# Side-chain replacements in a nanobody designed against ATP synthase subunit delta

The target was ATP synthase subunit delta from Vulcanimicrobiota bacterium.

Target sequence: MANETLARRYAQAVFSLAQEQGVVDRVGRDLETLRDAILLDAQTRAFFVAPVIDRKGKECALTASFSGKTEELALHAVLLLVRKRREPLLAEVVKQYGELEMQARGARPLTITSALELSPRQLDELVKELEQHYATHFEVKHKVDPQLIGGVRIMMGDRRIDGSVAGRLDELSRVLFGATT

Starting nanobody (numbered sequentially, not by an antibody scheme): QVQLQESGGGLVQAGGSLRLSCTTSGRTDGNYPVSWFRQAPGEEREFVGAIRWYYGTTYYADSVKGRFTISRDNAKNTFYLQMNSLKTEDTAVYYCAASNSYSFGYKERDYDYWGQGTQVTVSS

Modelled complex:
Amino acid sequence: MANETLARRYAQAVFSLAQEQGVVDRVGRDLETLRDAILLDAQTRAFFVAPVIDRKGKECALTASFSGKTEELALHAVLLLVRKRREPLLAEVVKQYGELEMQARGARPLTITSALELSPRQLDELVKELEQHYATHFEVKHKVDPQLIGGVRIMMGDRRIDGSVAGRLDELSRVLFGATT
Amino acid sequence: QVQLQESGGGLVQAGGSLRLSCTTSGRTDGNYPVSWFRQAPGEEREFVGAIRWYYGTTYYADSVKGRFTISRDNAKNTFYLQMNSLKTEDTAVYYCAASNSYSFGYKERDYDYWGQGTQVTVSS
Repeated sequence: MANETLARRYAQAVFSLAQEQGVVDRVGRDLETLRDAILLDAQTRAFFVAPVIDRKGKECALTASFSGKTEELALHAVLLLVRKRREPLLAEVVKQYGELEMQARGARPLTITSALELSPRQLDELVKELEQHYATHFEVKHKVDPQLIGGVRIMMGDRRIDGSVAGRLDELSRVLFGATT
Repeated sequence: QVQLQESGGGLVQAGGSLRLSCTTSGRTDGNYPVSWFRQAPGEEREFVGAIRWYYGTTYYADSVKGRFTISRDNAKNTFYLQMNSLKTEDTAVYYCAASNSYSFGYKERDYDYWGQGTQVTVSS
């Protein structure tokens, strides 16, 4: 998406400063906290993204709410988005920061979304097969989405598993998860 | 509610070995991954390694790979961290951790349940 490149630039700048200060994990945690506090509440999100609200007013409210409660670098990153009129990028900046963290430690993100709950055994088997196939270690998240048609979606970062890999994994998924959709 | 209890910490000479234990309770059959973290004074908690409960696949941070081994005793709901060839930089409080869902990662915020920690001190 077009906004990913710009968000990555902000994330990279914050990540580099966090590395210099030895606070990479704390900043990542606090960025997620700020994203959630701001974007999950509809009223707070509307305030944050509203172009009619004065930027100084937004900065003051955010500082009053979060100064001393988060790493200053994490708060300053959000304030910079406000100052630059980049408020809609907040979620993507936080996501890109997390990917930079994973890259720094040699890990790859894996998200498994299923229509129904999967047992830890089923998930463990699937992850084992994917790690063998891609010769890598995954940081794994599992989500249940009852509206998902077709049972299971596997994302490696922002990229869905491609058709050649999906064909091989489809057989494995049928064996492990059954055709319950 | 998951409860985690570490034990086995202590003082050891550089080059020596130590075995930590993590006993889990309160979760049915322990099907979720367990991870080890450590924290030196003034530092962030650092991922050490993880074991997937069901198949026993293990993962290690580069700083400990080849020296540390994670294993499980199925009969006791206990995980072990065998630490060999210890270095002074391995001095830290060691924690075991678990999540309330099937997930594992390299960050402390990926985990919901933590033990109290056990001190490991490596002297030169």

All structures were predicted, and each effect described reflects a computed assessment of the interface rather than a measurement.

## 1. F104→R

F104, in the binder's CDR3 loop, formed a backbone-to-backbone hydrogen bond with target V140. With arginine in its place, the mutant ranked far lower than the parent sequence, and the model could not place it reliably on the target. Although the bond itself needed no particular side chain, a long, charged one may have disturbed the pairing with this target strand.

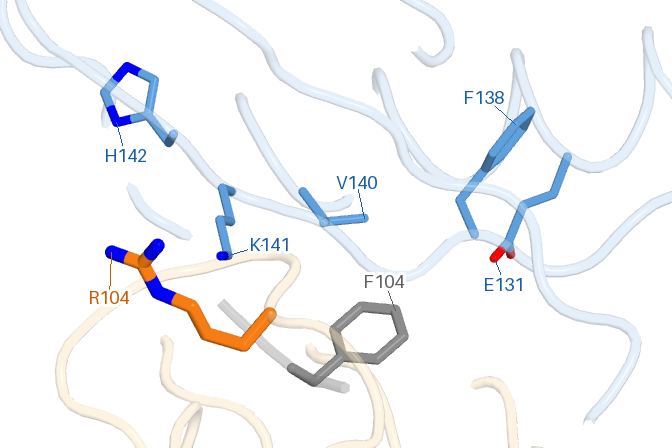
F104→R laid onto the parent pose near target E131, V140 and K141, with the old side chain in gray, the new one in orange and target residues in blue. In every panel, a dashed line is a polar contact in that particular model; the text goes by what most predictions agree on, which may be fewer bonds.

## 2. R52→I

In CDR2, R52 formed salt bridges with target D124 and E131 and lay against V127. Predicted affinity was much lower with isoleucine, and no dependable binding mode emerged. A hydrophobic side chain might have suited the valine, but it offered nothing to the acidic residues on the same helix.

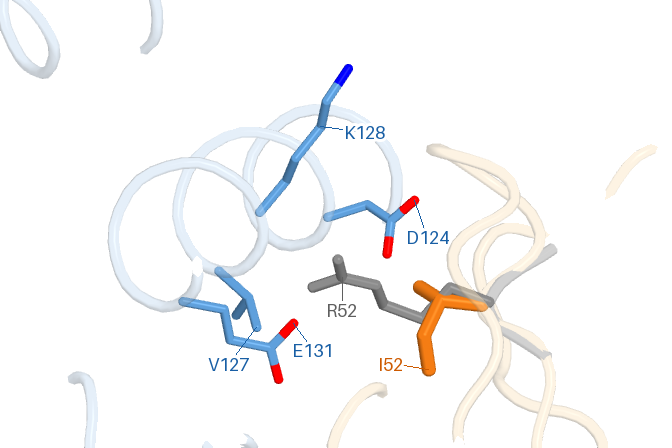
R52→I superimposed on the parent pose, with target D124, V127, K128 and E131.

## 3. R52→S

The same arginine, the partner of target D124 and E131, was changed to a small, polar serine. By the model, this mutant was far less likely to bind, and its placement was uncertain. Together with the isoleucine result, this suggested that position 52 depended on the reach and positive charge of arginine.

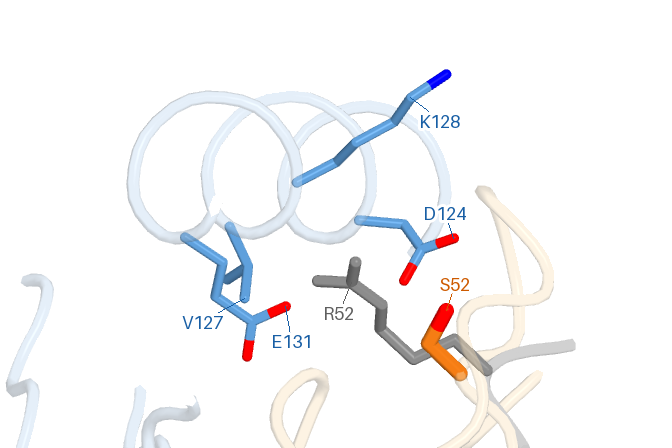
R52→S laid onto the parent pose beside target D124, V127 and E131.

## 4. S103→Y

S103 in CDR3 made only glancing contact with target V140 and K141. Its replacement with tyrosine was predicted to be harmful. The complex was too uncertain for new contacts to be assigned, but the large ring may have crowded the loop where it ran beside the target strand.

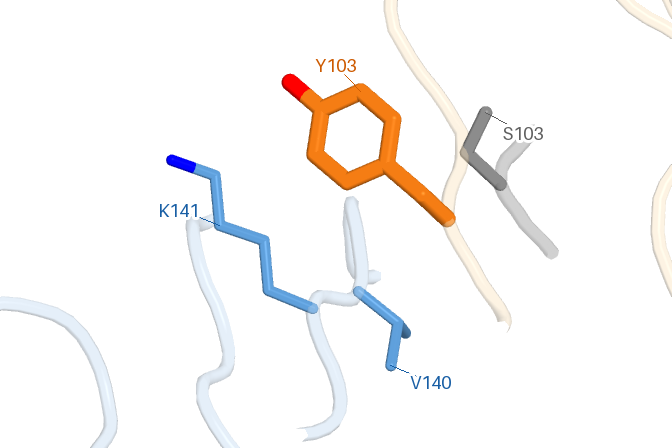
S103→Y next to target V140 and K141.

## 5. Y54→Q

Y54 in CDR2 rested against target R121 and D124 and was hydrogen-bonded to R121. The glutamine mutant ranked lower than the parent sequence and had no well-defined position on the target. Glutamine can also form hydrogen bonds, so the loss of the ring's nonpolar surface was a plausible cause.

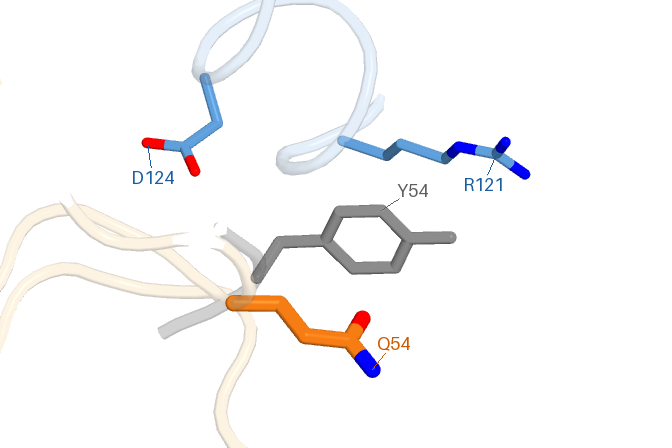
Y54→Q superimposed on the parent pose, with target R121 and D124.

## 6. Y106→G

The ring of Y106 in CDR3 lay against target R105 and E139, and replacement with glycine removed the side chain entirely. Predicted affinity was higher, and this mutant became the parent sequence.

The backbone of G106 formed a hydrogen bond to target E139. Elsewhere, binder Y54 gained contact with target P120 but lost its hydrogen bond to R121. Binder Y59 exchanged a hydrogen bond with target E131 for one with the R105 backbone, and binder R52 lost contact with target V127. The small size and flexibility of glycine probably let the loop's main chain settle closer to the target.

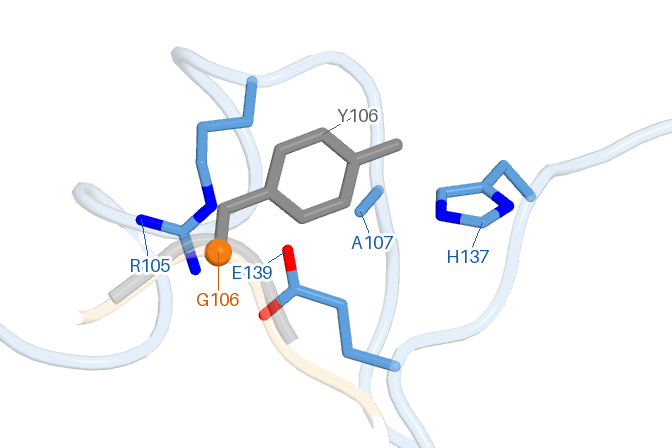
Y106→G among target R105, A107, H137 and E139.

## 7. Y54→M

In the new parent sequence, Y54 touched target P120, R121 and D124, with a hydrogen bond from its backbone to D124. Methionine was predicted to be harmless, but brought no gain and was not kept. It preserved these interactions except the one with P120, while some contacts elsewhere rearranged. A largely nonpolar side chain thus seemed sufficient, although glutamine had been tested in a different parent sequence.

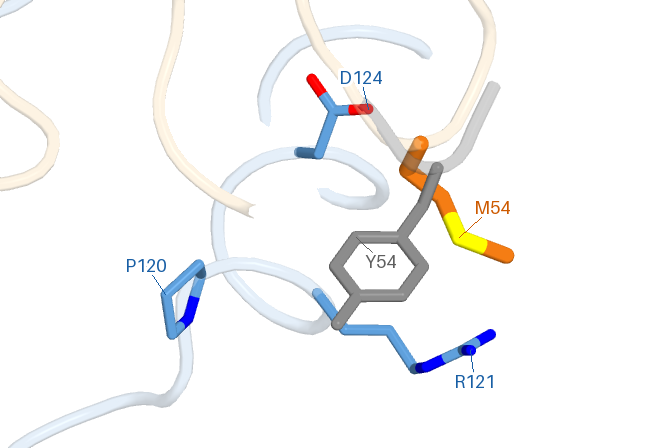
Y54→M beside target P120, R121 and D124.

## 8. F104→L

Binder F104, paired through its backbone with target V140, was changed to leucine. The mutant ranked about level with the parent sequence, which was retained. L104 kept the backbone bond and leaned against target H137. Given the earlier arginine result, the position appeared to favor a hydrophobic side chain without requiring an aromatic one.

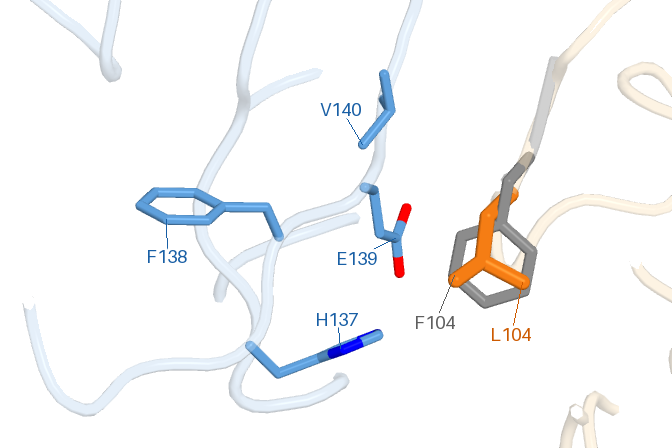
F104→L alongside target H137, F138, E139 and V140.

## 9. G105→W

G105 in CDR3 only grazed target E139. With tryptophan there, the nanobody was less likely to bind, by the model. The ring rested on E139, and binder N31 and R52 gained contacts with target P120 and V127, respectively. The hydrogen bond from binder Y59 moved from the backbone of target R105 to E131. The added contacts may have been outweighed by strain in a loop that needed glycine's flexibility.

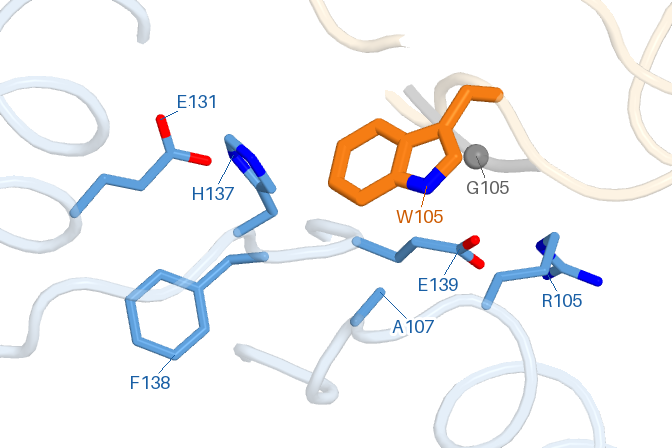
G105→W with target R105, E131, H137 and E139.

## 10. Y32→D

Y32 in CDR1 sat against target P120. Predicted affinity was lower with aspartate, which made no consistent contact with the target. Aromatic rings stack well on proline, and a short, charged side chain probably could neither reach nor cover that nonpolar surface.

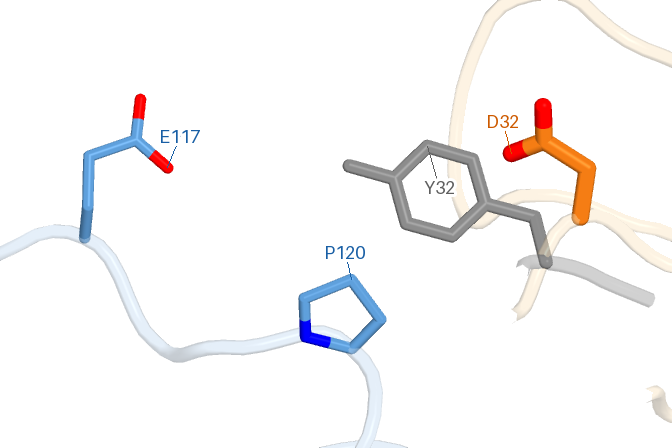
Y32→D near target E117 and P120.

## 11. G106→W

Binder G106, whose backbone was hydrogen-bonded to target E139, was replaced with tryptophan. The mutant ranked lower. Like the original tyrosine, W106 lay against target R105 and E139 without forming the backbone bond, and the hydrogen bond from binder Y59 returned to target E131. This supported the idea that a ring here held the main chain away from the target.

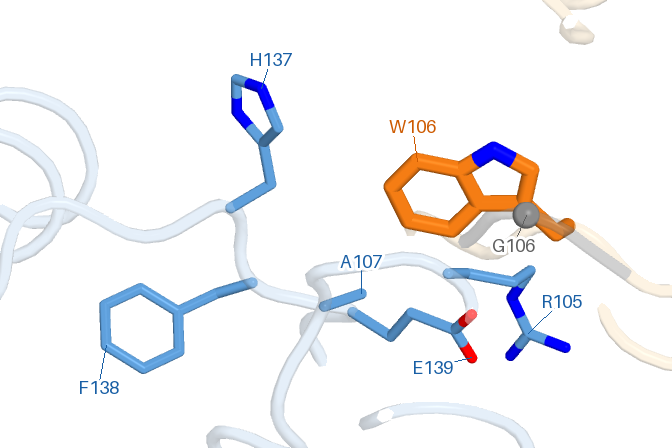
G106→W among target R105, A107, H137 and E139.

## 12. G106→L

Leucine, a smaller and nonaromatic residue, was next substituted for the glycine bonded to target E139. The replacement was predicted to be very harmful. L106 touched target R105 and E139 but lacked the backbone bond, and binder Y102 lost its main-chain pairing with target H142. Size alone could not explain why leucine cost more than tryptophan, but its branched shape may have disturbed more of the loop.

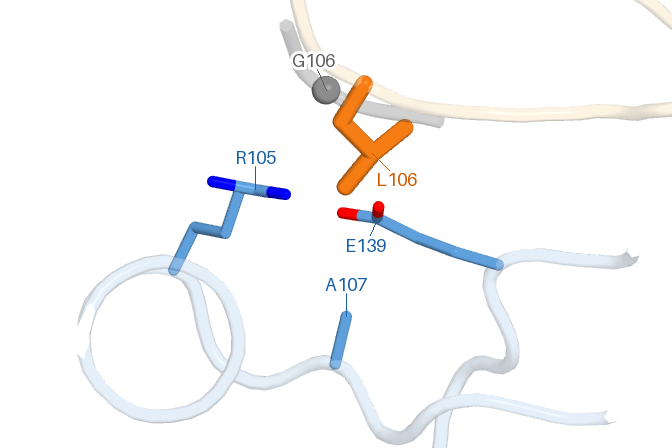
G106→L beside target R105, A107 and E139.

## 13. G105→K

Binder G105, in marginal contact with the acidic target residue E139, was changed to a positively charged lysine. Predicted affinity was far lower, and the model found no reliable arrangement of the complex. A nearby opposite charge was evidently not enough. As with tryptophan, the likely cause was the loss of a compact, flexible residue.

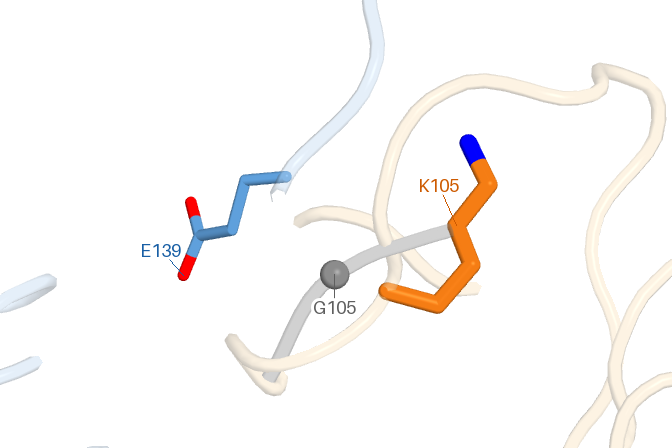
G105→K near target E139.

## 14. K107→R

In the parent sequence at this stage, K107 of CDR3 only brushed target E32, E101 and R105. The arginine mutant was more likely to bind, by the model, and was carried forward. R107 formed a salt bridge with target E32, and binder R52 regained contact with target V127. Since the charge was unchanged, the benefit probably came from arginine's longer reach and broader hydrogen-bonding group.

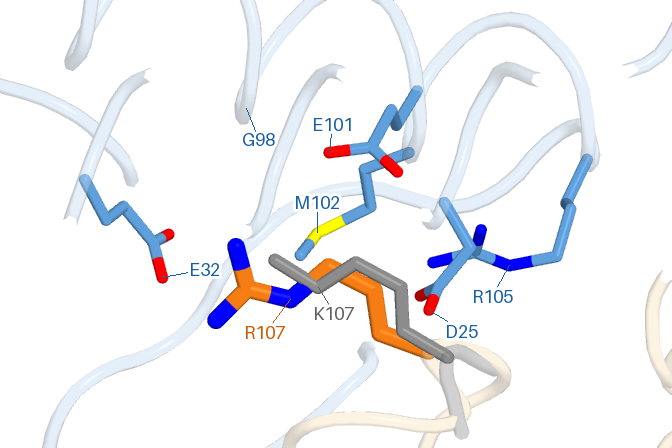
K107→R with target D25, E32, E101 and R105.

## 15. T57→Y

T57 in CDR2 scarcely reached target E131. With tyrosine at this position, the mutant ranked higher and became the parent sequence. Y57 lay against target K128, where its ring could plausibly cover the nonpolar stem of the lysine. Binder Y59 also gained packing and a hydrogen bond with target E139, and the backbone of binder R109 bonded to target D25, so part of the effect may have been indirect.

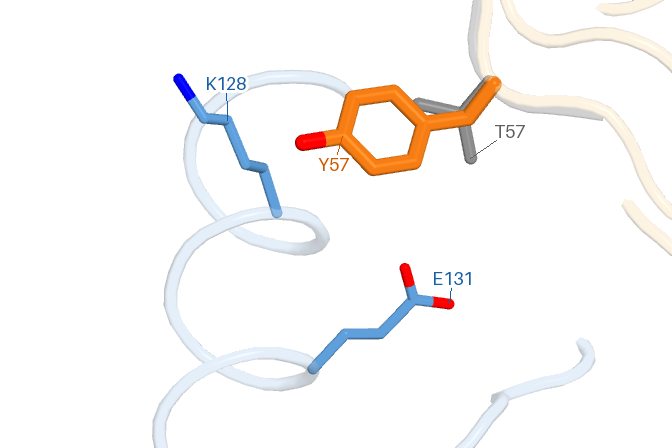
T57→Y beside target K128 and E131.

## 16. Y55→A

Y55 in CDR2 spread across target D124, E125 and K128. Shortening it to alanine left predicted affinity essentially unchanged, and the tyrosine was retained. A55 still touched target D124 and formed a backbone hydrogen bond to it. Either the ring contributed little despite its contacts, or the backbone bond made up for its loss.

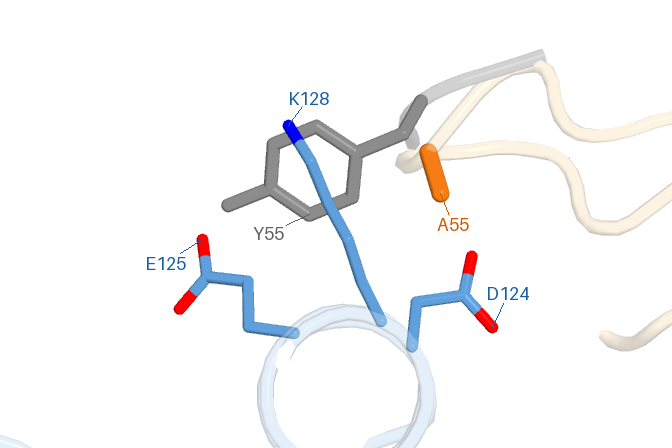
Y55→A with target D124, E125 and K128.

## 17. E108→N

E108 in CDR3 lay against target D25, placing negative charges close together. Neutral asparagine was predicted to be harmless but no better, and was not adopted. N108 stayed in contact with D25, while binder R109 lost its backbone hydrogen bond to that residue. This loss may have offset any relief of repulsion, or the repulsion may have been weak to begin with.

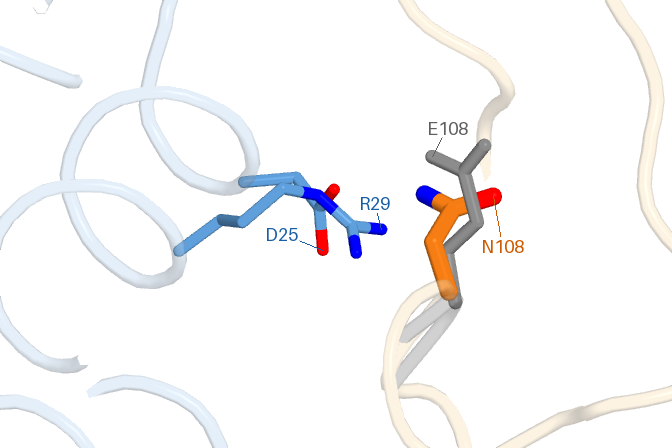
E108→N near target D25 and R29.

## 18. R109→L

R109 in CDR3 formed salt bridges with target D25, E32 and E101, lay along G28 and R29, and bonded to D25 through its backbone. The leucine mutant ranked far lower and was set aside. L109 made only faint contact with target E32, the nanobody shifted on the target, and its framework residue E44 lost contact with target G22. The arginine had probably anchored this side of the interface in the acidic cluster.

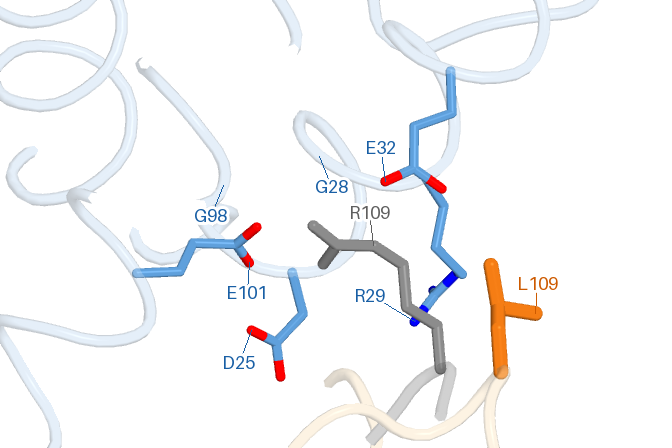
R109→L among target D25, G28, R29, E32 and E101.

## The final design and the preferences of the target

The best design carried T57→Y/Y106→G/K107→R. It ranked far higher than the starting nanobody, and its interface was predicted with moderate confidence.

Final sequence: QVQLQESGGGLVQAGGSLRLSCTTSGRTDGNYPVSWFRQAPGEEREFVGAIRWYYGYTYYADSVKGRFTISRDNAKNTFYLQMNSLKTEDTAVYYCAASNSYSFGGRERDYDYWGQGTQVTVSS

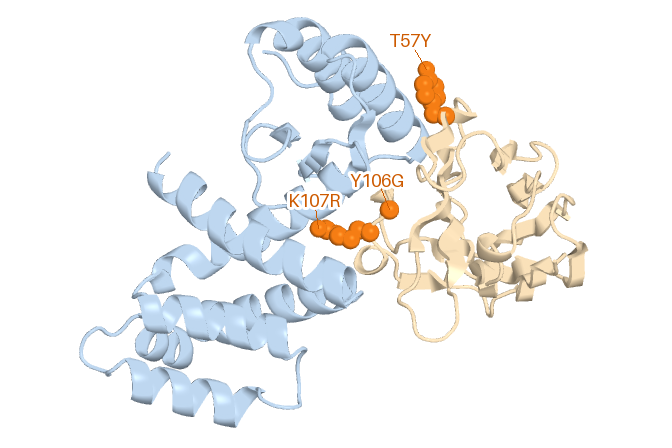
The whole final complex, with the target in pale blue, the binder in pale orange and the side chains that differ from the start as orange spheres.

The predictions favored arginines facing the target's acidic patches: binder R52 beside target D124 and E131, and binder R109 among target D25, E32 and E101. Every uncharged replacement tried at these positions was predicted to be very harmful. Arginine was also preferred to lysine at binder position 107, although the reason remained uncertain: in the final model it lay near target K141, a like charge, without the salt bridge to E32.

Along the target strand, the predictions favored close main-chain contact, with binder Y102, F104 and G106 bonded to target H142, V140 and E139, respectively. The preferred CDR3 had glycine at 105 and 106, a small serine at 103, and a hydrophobic phenylalanine or leucine at 104. On the neighboring target helix, tyrosine was favored at binder positions 32 and 57, against P120 and K128. Binder position 54 accepted tyrosine or methionine, and position 55 tolerated alanine.

By the model, the changes to avoid were removing the anchoring arginines, placing charged or strongly polar residues at binder positions 32, 54 or 104, and adding bulk at 103, 105 or 106, even when the larger side chain touched more of the target.